Side-chain edits at a nanobody interface with an AraC effector-binding domain

The surface covered by the starting nanobody lay mainly on helices of an AraC effector-binding domain-containing protein from Pseudoalteromonas, and extended onto nearby strands and loops. It mixed aliphatic and aromatic side chains with polar and charged ones. All structures and binding effects described here were computed, and none was measured.

Target sequence: MEVKTFAPRQVVGISTRTNNHYEQTEGEGHIIQLWQTFNQRYTPLLNQGATLYGIYSHYESDHHGDFKATVATDAAELIAHADKDQALQPQQLNAGRYLSFAAQGEMPQTVIRLWELVWRYFEQTDCPYQRAYLQDIEIYHHSDEVEIAISIL

Starting nanobody sequence: QVQLQESGGGLVQAGGSLRLSCAASGGTSSIDYMAWFRQAPGKAREFAAGISRSGSSTDYEDSVKGRFTISRDNAKNTMYLQMNSLKPEDTAVYYCAAIIGFWNDNGGFVGWSIYWGKGTQVTVSS

Predicted complex (target, then binder):
Amino acid sequence: MEVKTFAPRQVVGISTRTNNHYEQTEGEGHIIQLWQTFNQRYTPLLNQGATLYGIYSHYESDHHGDFKATVATDAAELIAHADKDQALQPQQLNAGRYLSFAAQGEMPQTVIRLWELVWRYFEQTDCPYQRAYLQDIEIYHHSDEVEIAISIL
Amino acid sequence: QVQLQESGGGLVQAGGSLRLSCAASGGTSSIDYMAWFRQAPGKAREFAAGISRSGSSTDYEDSVKGRFTISRDNAKNTMYLQMNSLKPEDTAVYYCAAIIGFWNDNGGFVGWSIYWGKGTQVTVSS
Repeated sequence: MEVKTFAPRQVVGISTRTNNHYEQTEGEGHIIQLWQTFNQRYTPLLNQGATLYGIYSHYESDHHGDFKATVATDAAELIAHADKDQALQPQQLNAGRYLSFAAQGEMPQTVIRLWELVWRYFEQTDCPYQRAYLQDIEIYHHSDEVEIAISIL
Repeated sequence: QVQLQESGGGLVQAGGSLRLSCAASGGTSSIDYMAWFRQAPGKAREFAAGISRSGSSTDYEDSVKGRFTISRDNAKNTMYLQMNSLKPEDTAVYYCAAIIGFWNDNGGFVGWSIYWGKGTQVTVSS
């Protein structure tokens, strides 16, 4: 776990608006449909080594309210394709201050367990950081590594 | 579309045992990991136990380790949670979750999503 300052980064992707109550009470939520659509339409266009981002942003309030979920990439081949597909929208990974959590191991259990660690960390009574609810990012690196960057005040 | 049906919840005295079941149907070949989450009154939903597709890898939250055992029967597409030495703090709605991973053509992991069951109530009395 480490504090990072990110520079801005251009990405393209698809988005949906949702909330955690809906995602937890509907059998097939909006986020799973978003990933299914991305995997069907766009993943085949990506070269080896492309980085994918899961982005949570535009929070109505905090994790209890509505937010925007985005699946995106900075892969040049998909950025170039965006002129031909209006569903792909430009987005930006925001510059700013983040608390970064990373893990490596068998998926998907590694990312599931990493999120549990993130939630427990911010629930601590003496937590030295507060979530900003600006933009939070899942970063799928090469190999079995996943990073979760939480925007902080 | 994956559908999950939990069963086996109920009222039990502290120190007792329950066995939860989660039957999965529809598109089950895509499920990479299954888990039990629980939500106590007034708290966020939190991970309790999880199991890989093969059943060879299991994960437990520290507060249940040694008392709960997760298992699965792939022929029946059913996951189980054996809960022993139950405490009042274990009182919660227990939700089955099925996790779908996404991989690119090179086998790289590129995302995940989750299906939820409706939940089953477990109440542990003093």

Residues are numbered sequentially along each chain, without an antibody numbering scheme. The binder's CDR3 supplied most of the contacts, with help from CDR1 and the framework. Each candidate carried binder edits made on the baseline, the best design up to that point, and was compared with it.

S29D/N104R was predicted to strengthen binding and became the baseline. In CDR3, N104 had only grazed target T43, whereas arginine hydrogen-bonded to the backbone of target N47, Q48 and A50. Its long side chain and guanidinium group suit exposed backbone carbonyls. CDR1 position 29 made no lasting contact in either form, so the arginine was the likelier contributor.

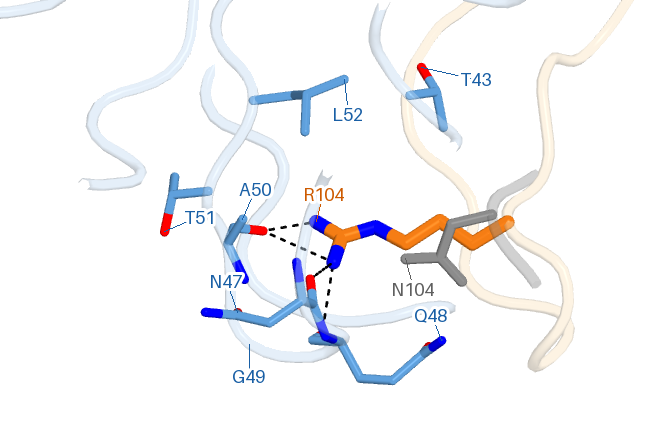
N104R near target T43, N47, Q48 and A50, with the old side chain in gray, the new one in orange and target residues in blue. Each close-up shows one of several predicted models, with close polar atoms joined by dashes; the text follows the consensus of the predictions, so the two can differ.

With Y33I/N106D, predicted binding was much weaker. The binder's Y33, in CDR1, had rested against target P108 and Q109, and its CDR3 residue N106 had hydrogen-bonded to target Q48. The candidate could not be placed reliably, leaving no new contacts to examine. Losing an aromatic face against proline may have mattered, as may the added charge.

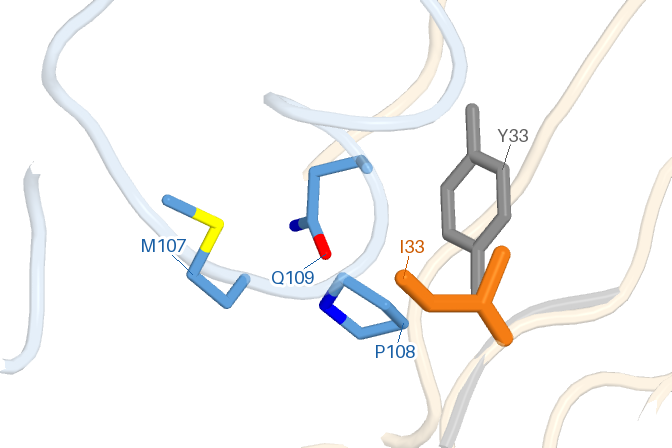
Y33I laid onto the baseline pose, near target M107, P108 and Q109.

Y33A/R104L was predicted to diminish binding sharply, and again no dependable pose emerged. Alanine removed the ring that had covered target P108 and Q109, while leucine could not reproduce the arginine's hydrogen bonds. Either loss could have been responsible.

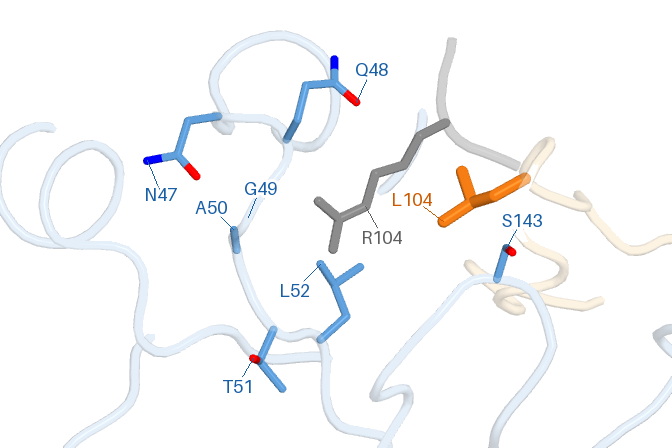
R104L laid onto the baseline pose, near target N47, Q48, A50 and L52.

The modelled interface deteriorated with N106G/F109M. Glycine gave up the side-chain hydrogen bond to target Q48. At CDR3 position 109, methionine still met target M107, P108 and V111 but lost the phenylalanine's contacts with target Y140 and S143. A flexible chain may have filled this largely nonpolar site less well than a ring, and gains elsewhere did not compensate.

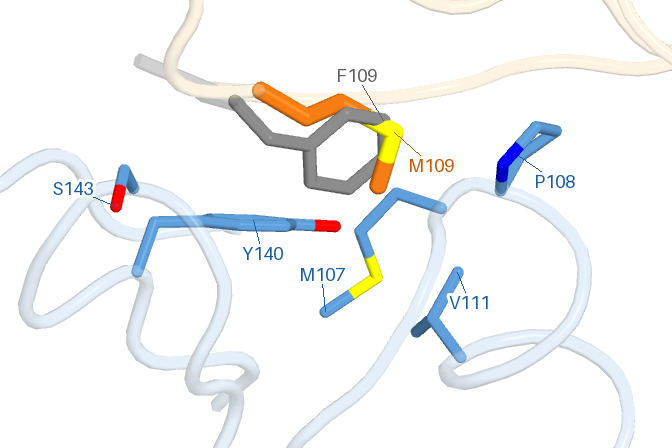
F109M among target M107, P108, V111, Y140 and S143.

R104N/V110E left predicted binding greatly reduced. Restoring asparagine removed the hydrogen bonds to the backbone of target N47, Q48 and A50. The glutamate in CDR3 lay against target L52, as valine had, placing a carboxylate beside a hydrocarbon side chain, which was probably costly.

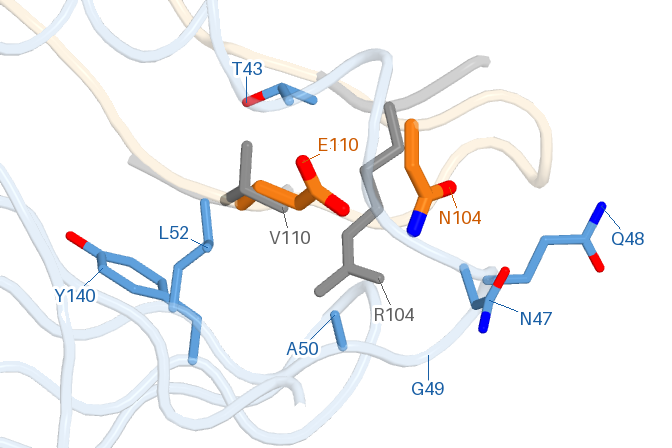
V110E and R104N near target N47, Q48, A50, L52 and Y140.

For R104L/G108D, predicted binding was stronger, and both edits were carried forward. Leucine exchanged the arginine's hydrogen bonds for nonpolar contact with target L46. In CDR3, G108 had scarcely reached target S143, whereas aspartate lay against target H142 and hydrogen-bonded to it. The arginine was thus replaceable, which suggested that Y33A had been the main liability in Y33A/R104L.

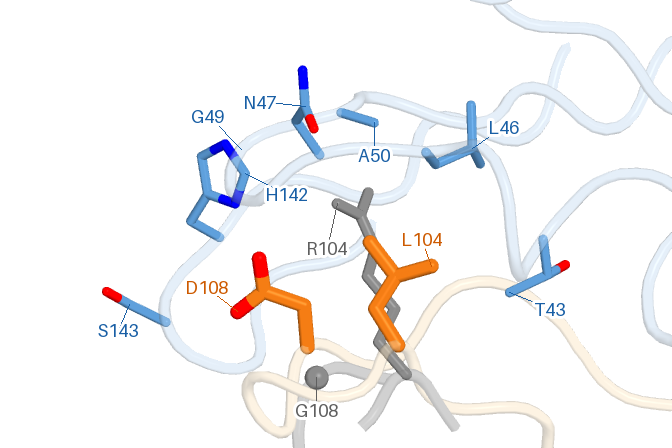
R104L and G108D near target L46, N47, H142 and S143.

I99F/F109Y was predicted to weaken binding substantially. At CDR3 position 99, phenylalanine touched target P108 and I112, just as isoleucine had. Tyrosine at 109 kept most of its predecessor's partners but lost target V111, and binder W112 lost target I112. The extra bulk and hydroxyl may have crowded a closely fitted nonpolar patch.

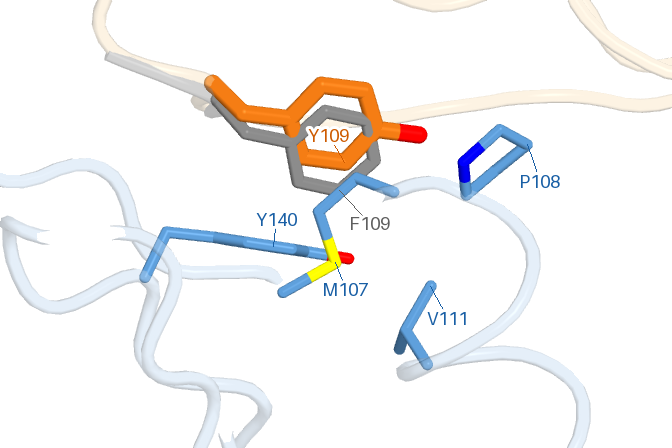
F109Y beside target M107, P108, V111 and Y140.

Predicted binding was reduced by G101A/D108G. The new methyl group in CDR3 reached target P108, where glycine had made no lasting contact, but reverting position 108 removed the hydrogen bond and packing with target H142. This was consistent with a useful aspartate, although alanine might also have constrained the loop.

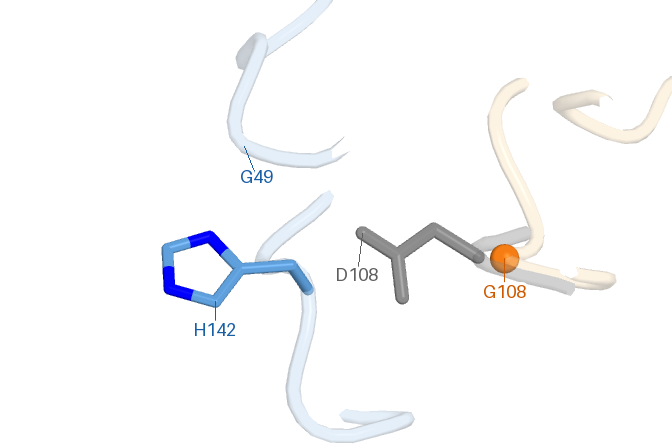
D108G near target G49 and H142.

The modelled interface deteriorated severely with D32Y/Y33V, which yielded no trustworthy pose. Both original CDR1 residues had touched target P108, and Y33 had also met target Q109. An aromatic ring placed one position earlier apparently could not stand in for the one removed.

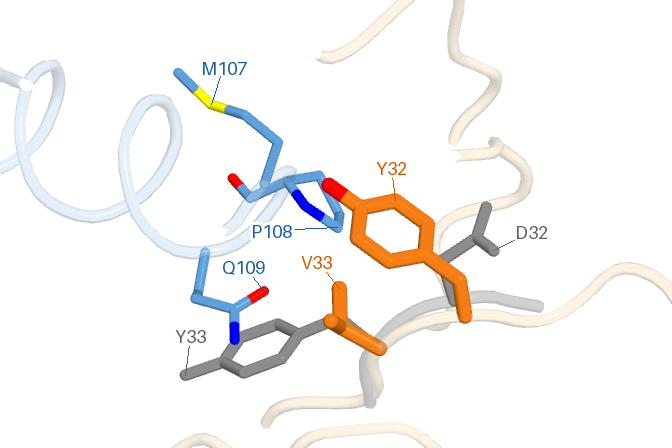
Y33V and D32Y laid onto the baseline pose, near target M107, P108 and Q109.

Y33L/I99K also made predicted binding far weaker and left the pose uncertain. Leucine replaced the ring against target P108 and Q109, and lysine introduced a charge where isoleucine had met the nonpolar target residues P108 and I112. The repeated losses on replacing binder Y33 pointed to a need for its ring, though it was never edited alone.

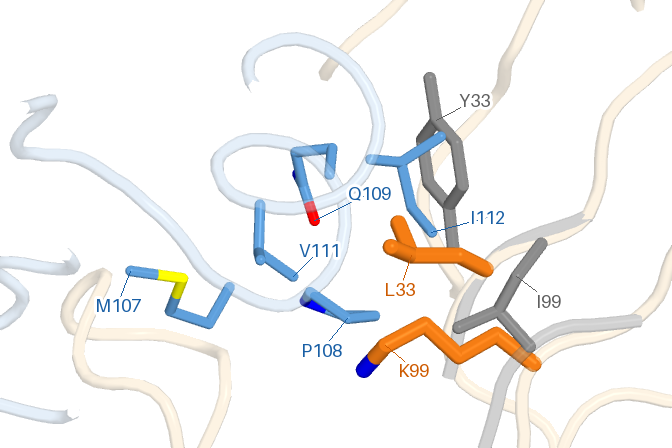
Y33L and I99K laid onto the baseline pose, near target P108, Q109 and I112.

S52N/G111Y was predicted to boost binding and became the new baseline. In CDR2, serine had only brushed target Q109, whereas asparagine hydrogen-bonded to target E106. In CDR3, glycine had been in marginal contact with target W35 and Y140, and tyrosine now packed against target I31, I32 and W35, plausibly filling an unused hydrophobic space. Binder L104 also gained target F38 and N39, while framework R45 lost target Q24.

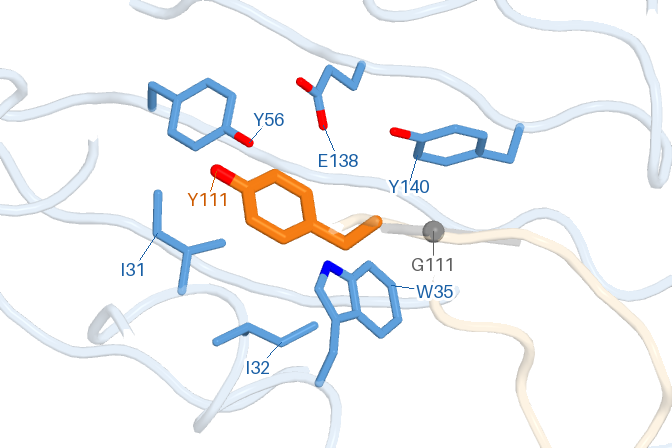
G111Y beside target I31, I32, W35 and Y140.

With W103T/W112Y, both in CDR3, predicted binding was greatly reduced. Threonine lost the contact that the large W103 ring had made with target M107, whereas tyrosine at 112 retained target V111, I112 and W115. Binder L104, D108 and V110 all lost target L52, suggesting a disturbance that spread along the loop.

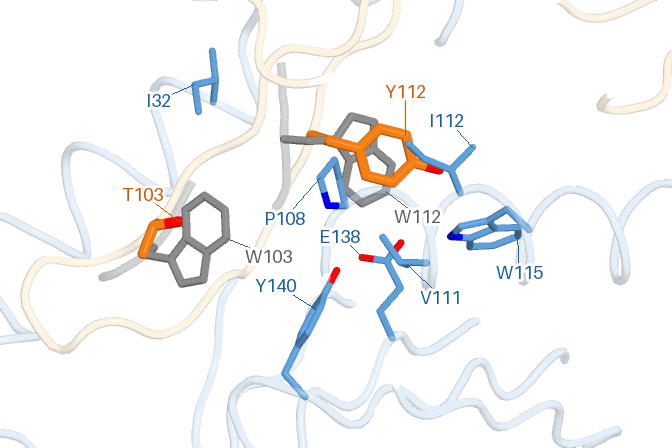
W112Y and W103T, shown with target P108, V111, I112, W115 and Y140.

V110I/W112F was predicted to weaken binding considerably. Phenylalanine kept the tryptophan's partners. Isoleucine, however, lost the valine's contact with target L52 and its backbone hydrogen bond to target W35, and binder D105 lost its hydrogen bonds to target N39. Even one added carbon at position 110 may have displaced the loop, although the edits were not separated.

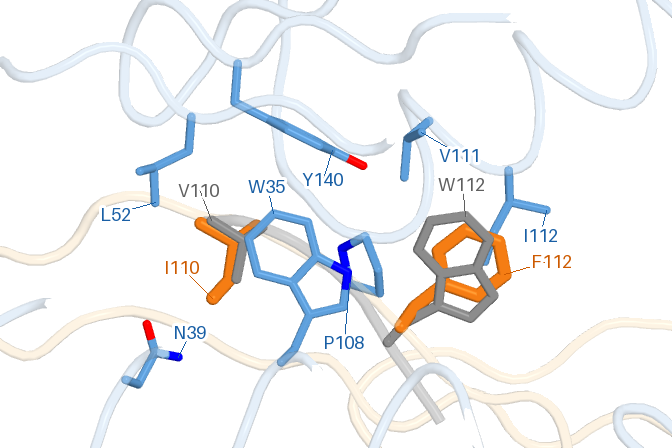
W112F and V110I near target W35, L52, V111, I112 and Y140.

The modelled interface deteriorated markedly with L104T/N106D. Leucine had lain against target F38, N39 and L52, but the shorter, more polar threonine only grazed target T43. Position 106 moved from target T43 to Q48, and binder F102 lost target I32, W35 and Q36. The leucine may have helped hold this stretch of CDR3 against the helix.

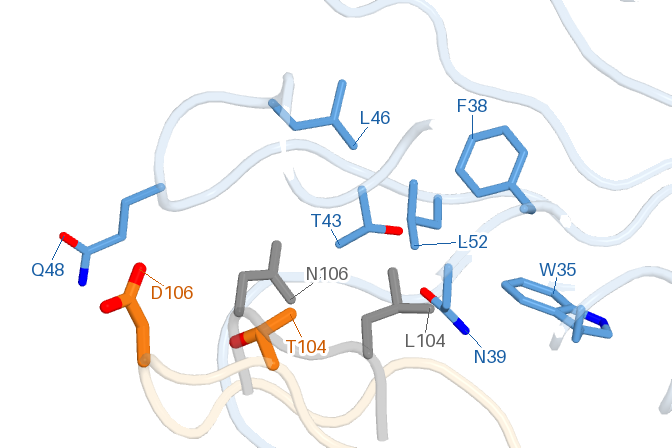
L104T and N106D near target F38, N39, T43, Q48 and L52.

Predicted binding was weaker for D105A/W112I. Alanine lost the hydrogen bonds that the CDR3 aspartate had made with target N39. Isoleucine met target I31 and I32 instead of the tryptophan's V111, I112 and W115. The whole pose shifted, and binder D32 and I99 left target P108, so either original residue may have helped set the binder's orientation.

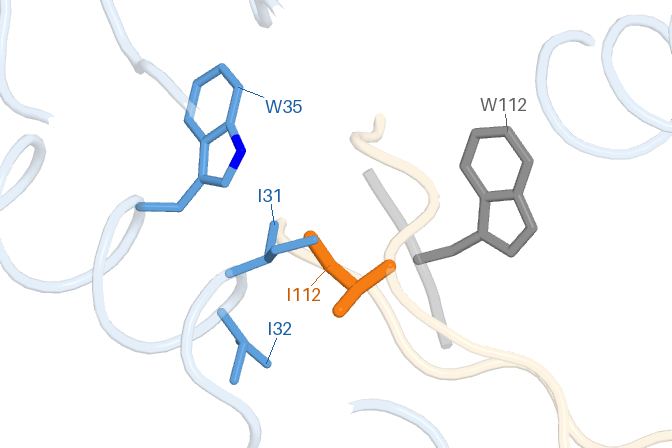
W112I near target I31, I32 and W35, with the baseline binder laid onto the new pose.

Y111F/Y115W left predicted binding essentially unchanged and was not retained. Phenylalanine covered target I31, I32 and W35 as tyrosine had, suggesting that the ring mattered more than the hydroxyl. At the end of CDR3, tryptophan traded the tyrosine's hydrogen bond to target E28 for contact with target E26, while staying against target G27.

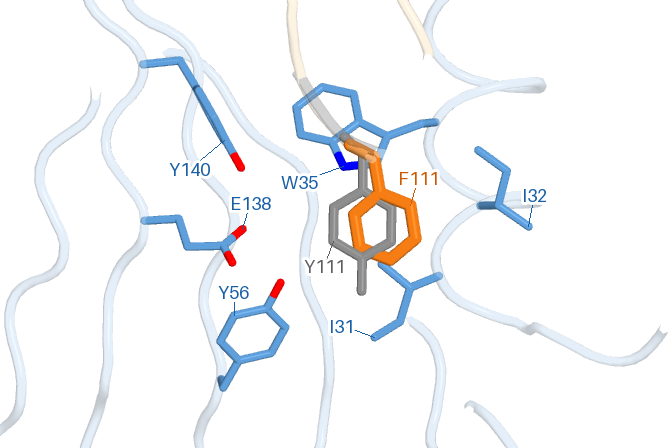
Y111F beside target I31, I32, W35 and Y140.

I99T/D108Y was predicted to diminish binding drastically, with no reliable pose. Threonine put a hydroxyl where isoleucine had met target P108 and I112. Tyrosine added considerable bulk in place of the aspartate, which in this baseline lay against target L52. The effects of polarity and crowding could not be distinguished.

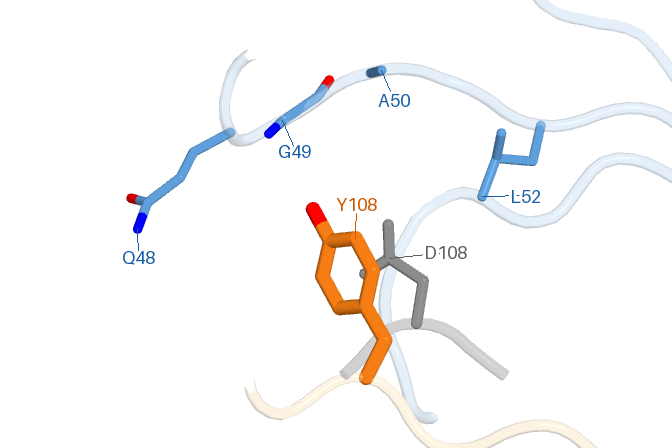
D108Y laid onto the baseline pose, near target Q48, A50 and L52.

For N52S/W112Y, predicted binding was about the same, and the baseline was kept. Serine gave up the hydrogen bond to target E106, and tyrosine held target V111 and I112 but not W115. Unless the edits offset each other, both were tolerated. By inference, G111Y had supplied most of the gain in S52N/G111Y, and W103T most of the loss in W103T/W112Y.

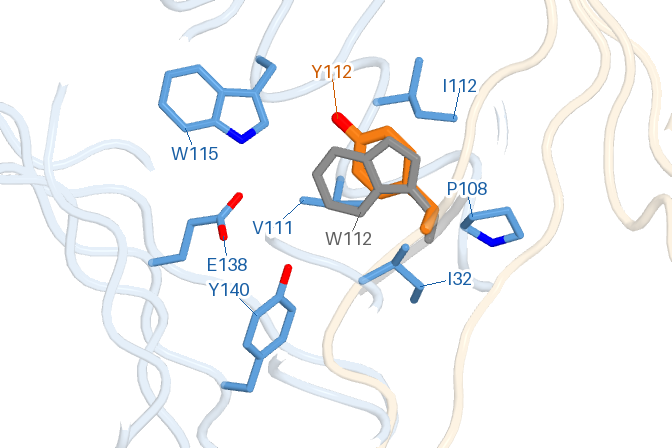
W112Y near target V111, I112, W115 and Y140.

The best design overall carried S29D/S52N/N104L/G108D/G111Y relative to the start. Its predicted binding was much stronger than that of the starting nanobody, and its interface was modelled with confidence.

Final nanobody sequence: QVQLQESGGGLVQAGGSLRLSCAASGGTDSIDYMAWFRQAPGKAREFAAGINRSGSSTDYEDSVKGRFTISRDNAKNTMYLQMNSLKPEDTAVYYCAAIIGFWLDNGDFVYWSIYWGKGTQVTVSS

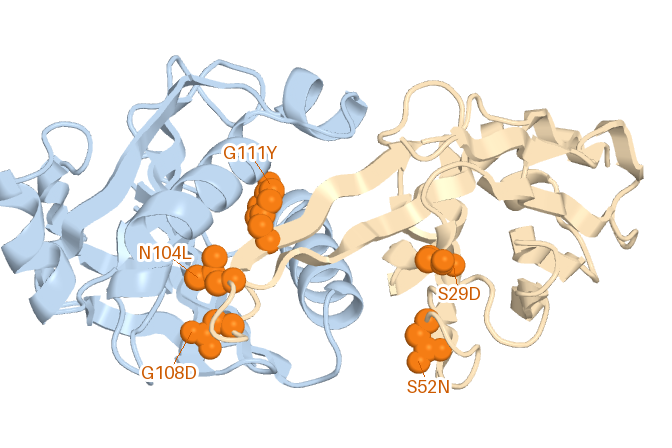
The whole final complex, with the target in pale blue, the binder in pale orange and side chains that differ from the start as orange spheres.

The predictions favored close nonpolar coverage of two target regions. Around target M107, P108, V111 and I112, they favored binder Y33, I99, W103 and F109, with an aromatic residue at 112, where tyrosine could replace tryptophan. Around target I31, I32, W35, F38 and L52, they favored a tyrosine or phenylalanine ring at binder position 111, leucine at 104 and a compact valine at 110, alongside the unedited F102. Among the polar binder residues, they favored D105 against target N39, asparagine at 106 and aspartate at 108, whereas the hydrogen bond to target E106 appeared dispensable.

The predictions disfavored aliphatic replacements for binder Y33, charge or added bulk at 99 and 110, small polar residues at 99, 103 and 104, and methionine or tyrosine at 109. Because edits were always made in pairs, these preferences remained inferences about individual positions.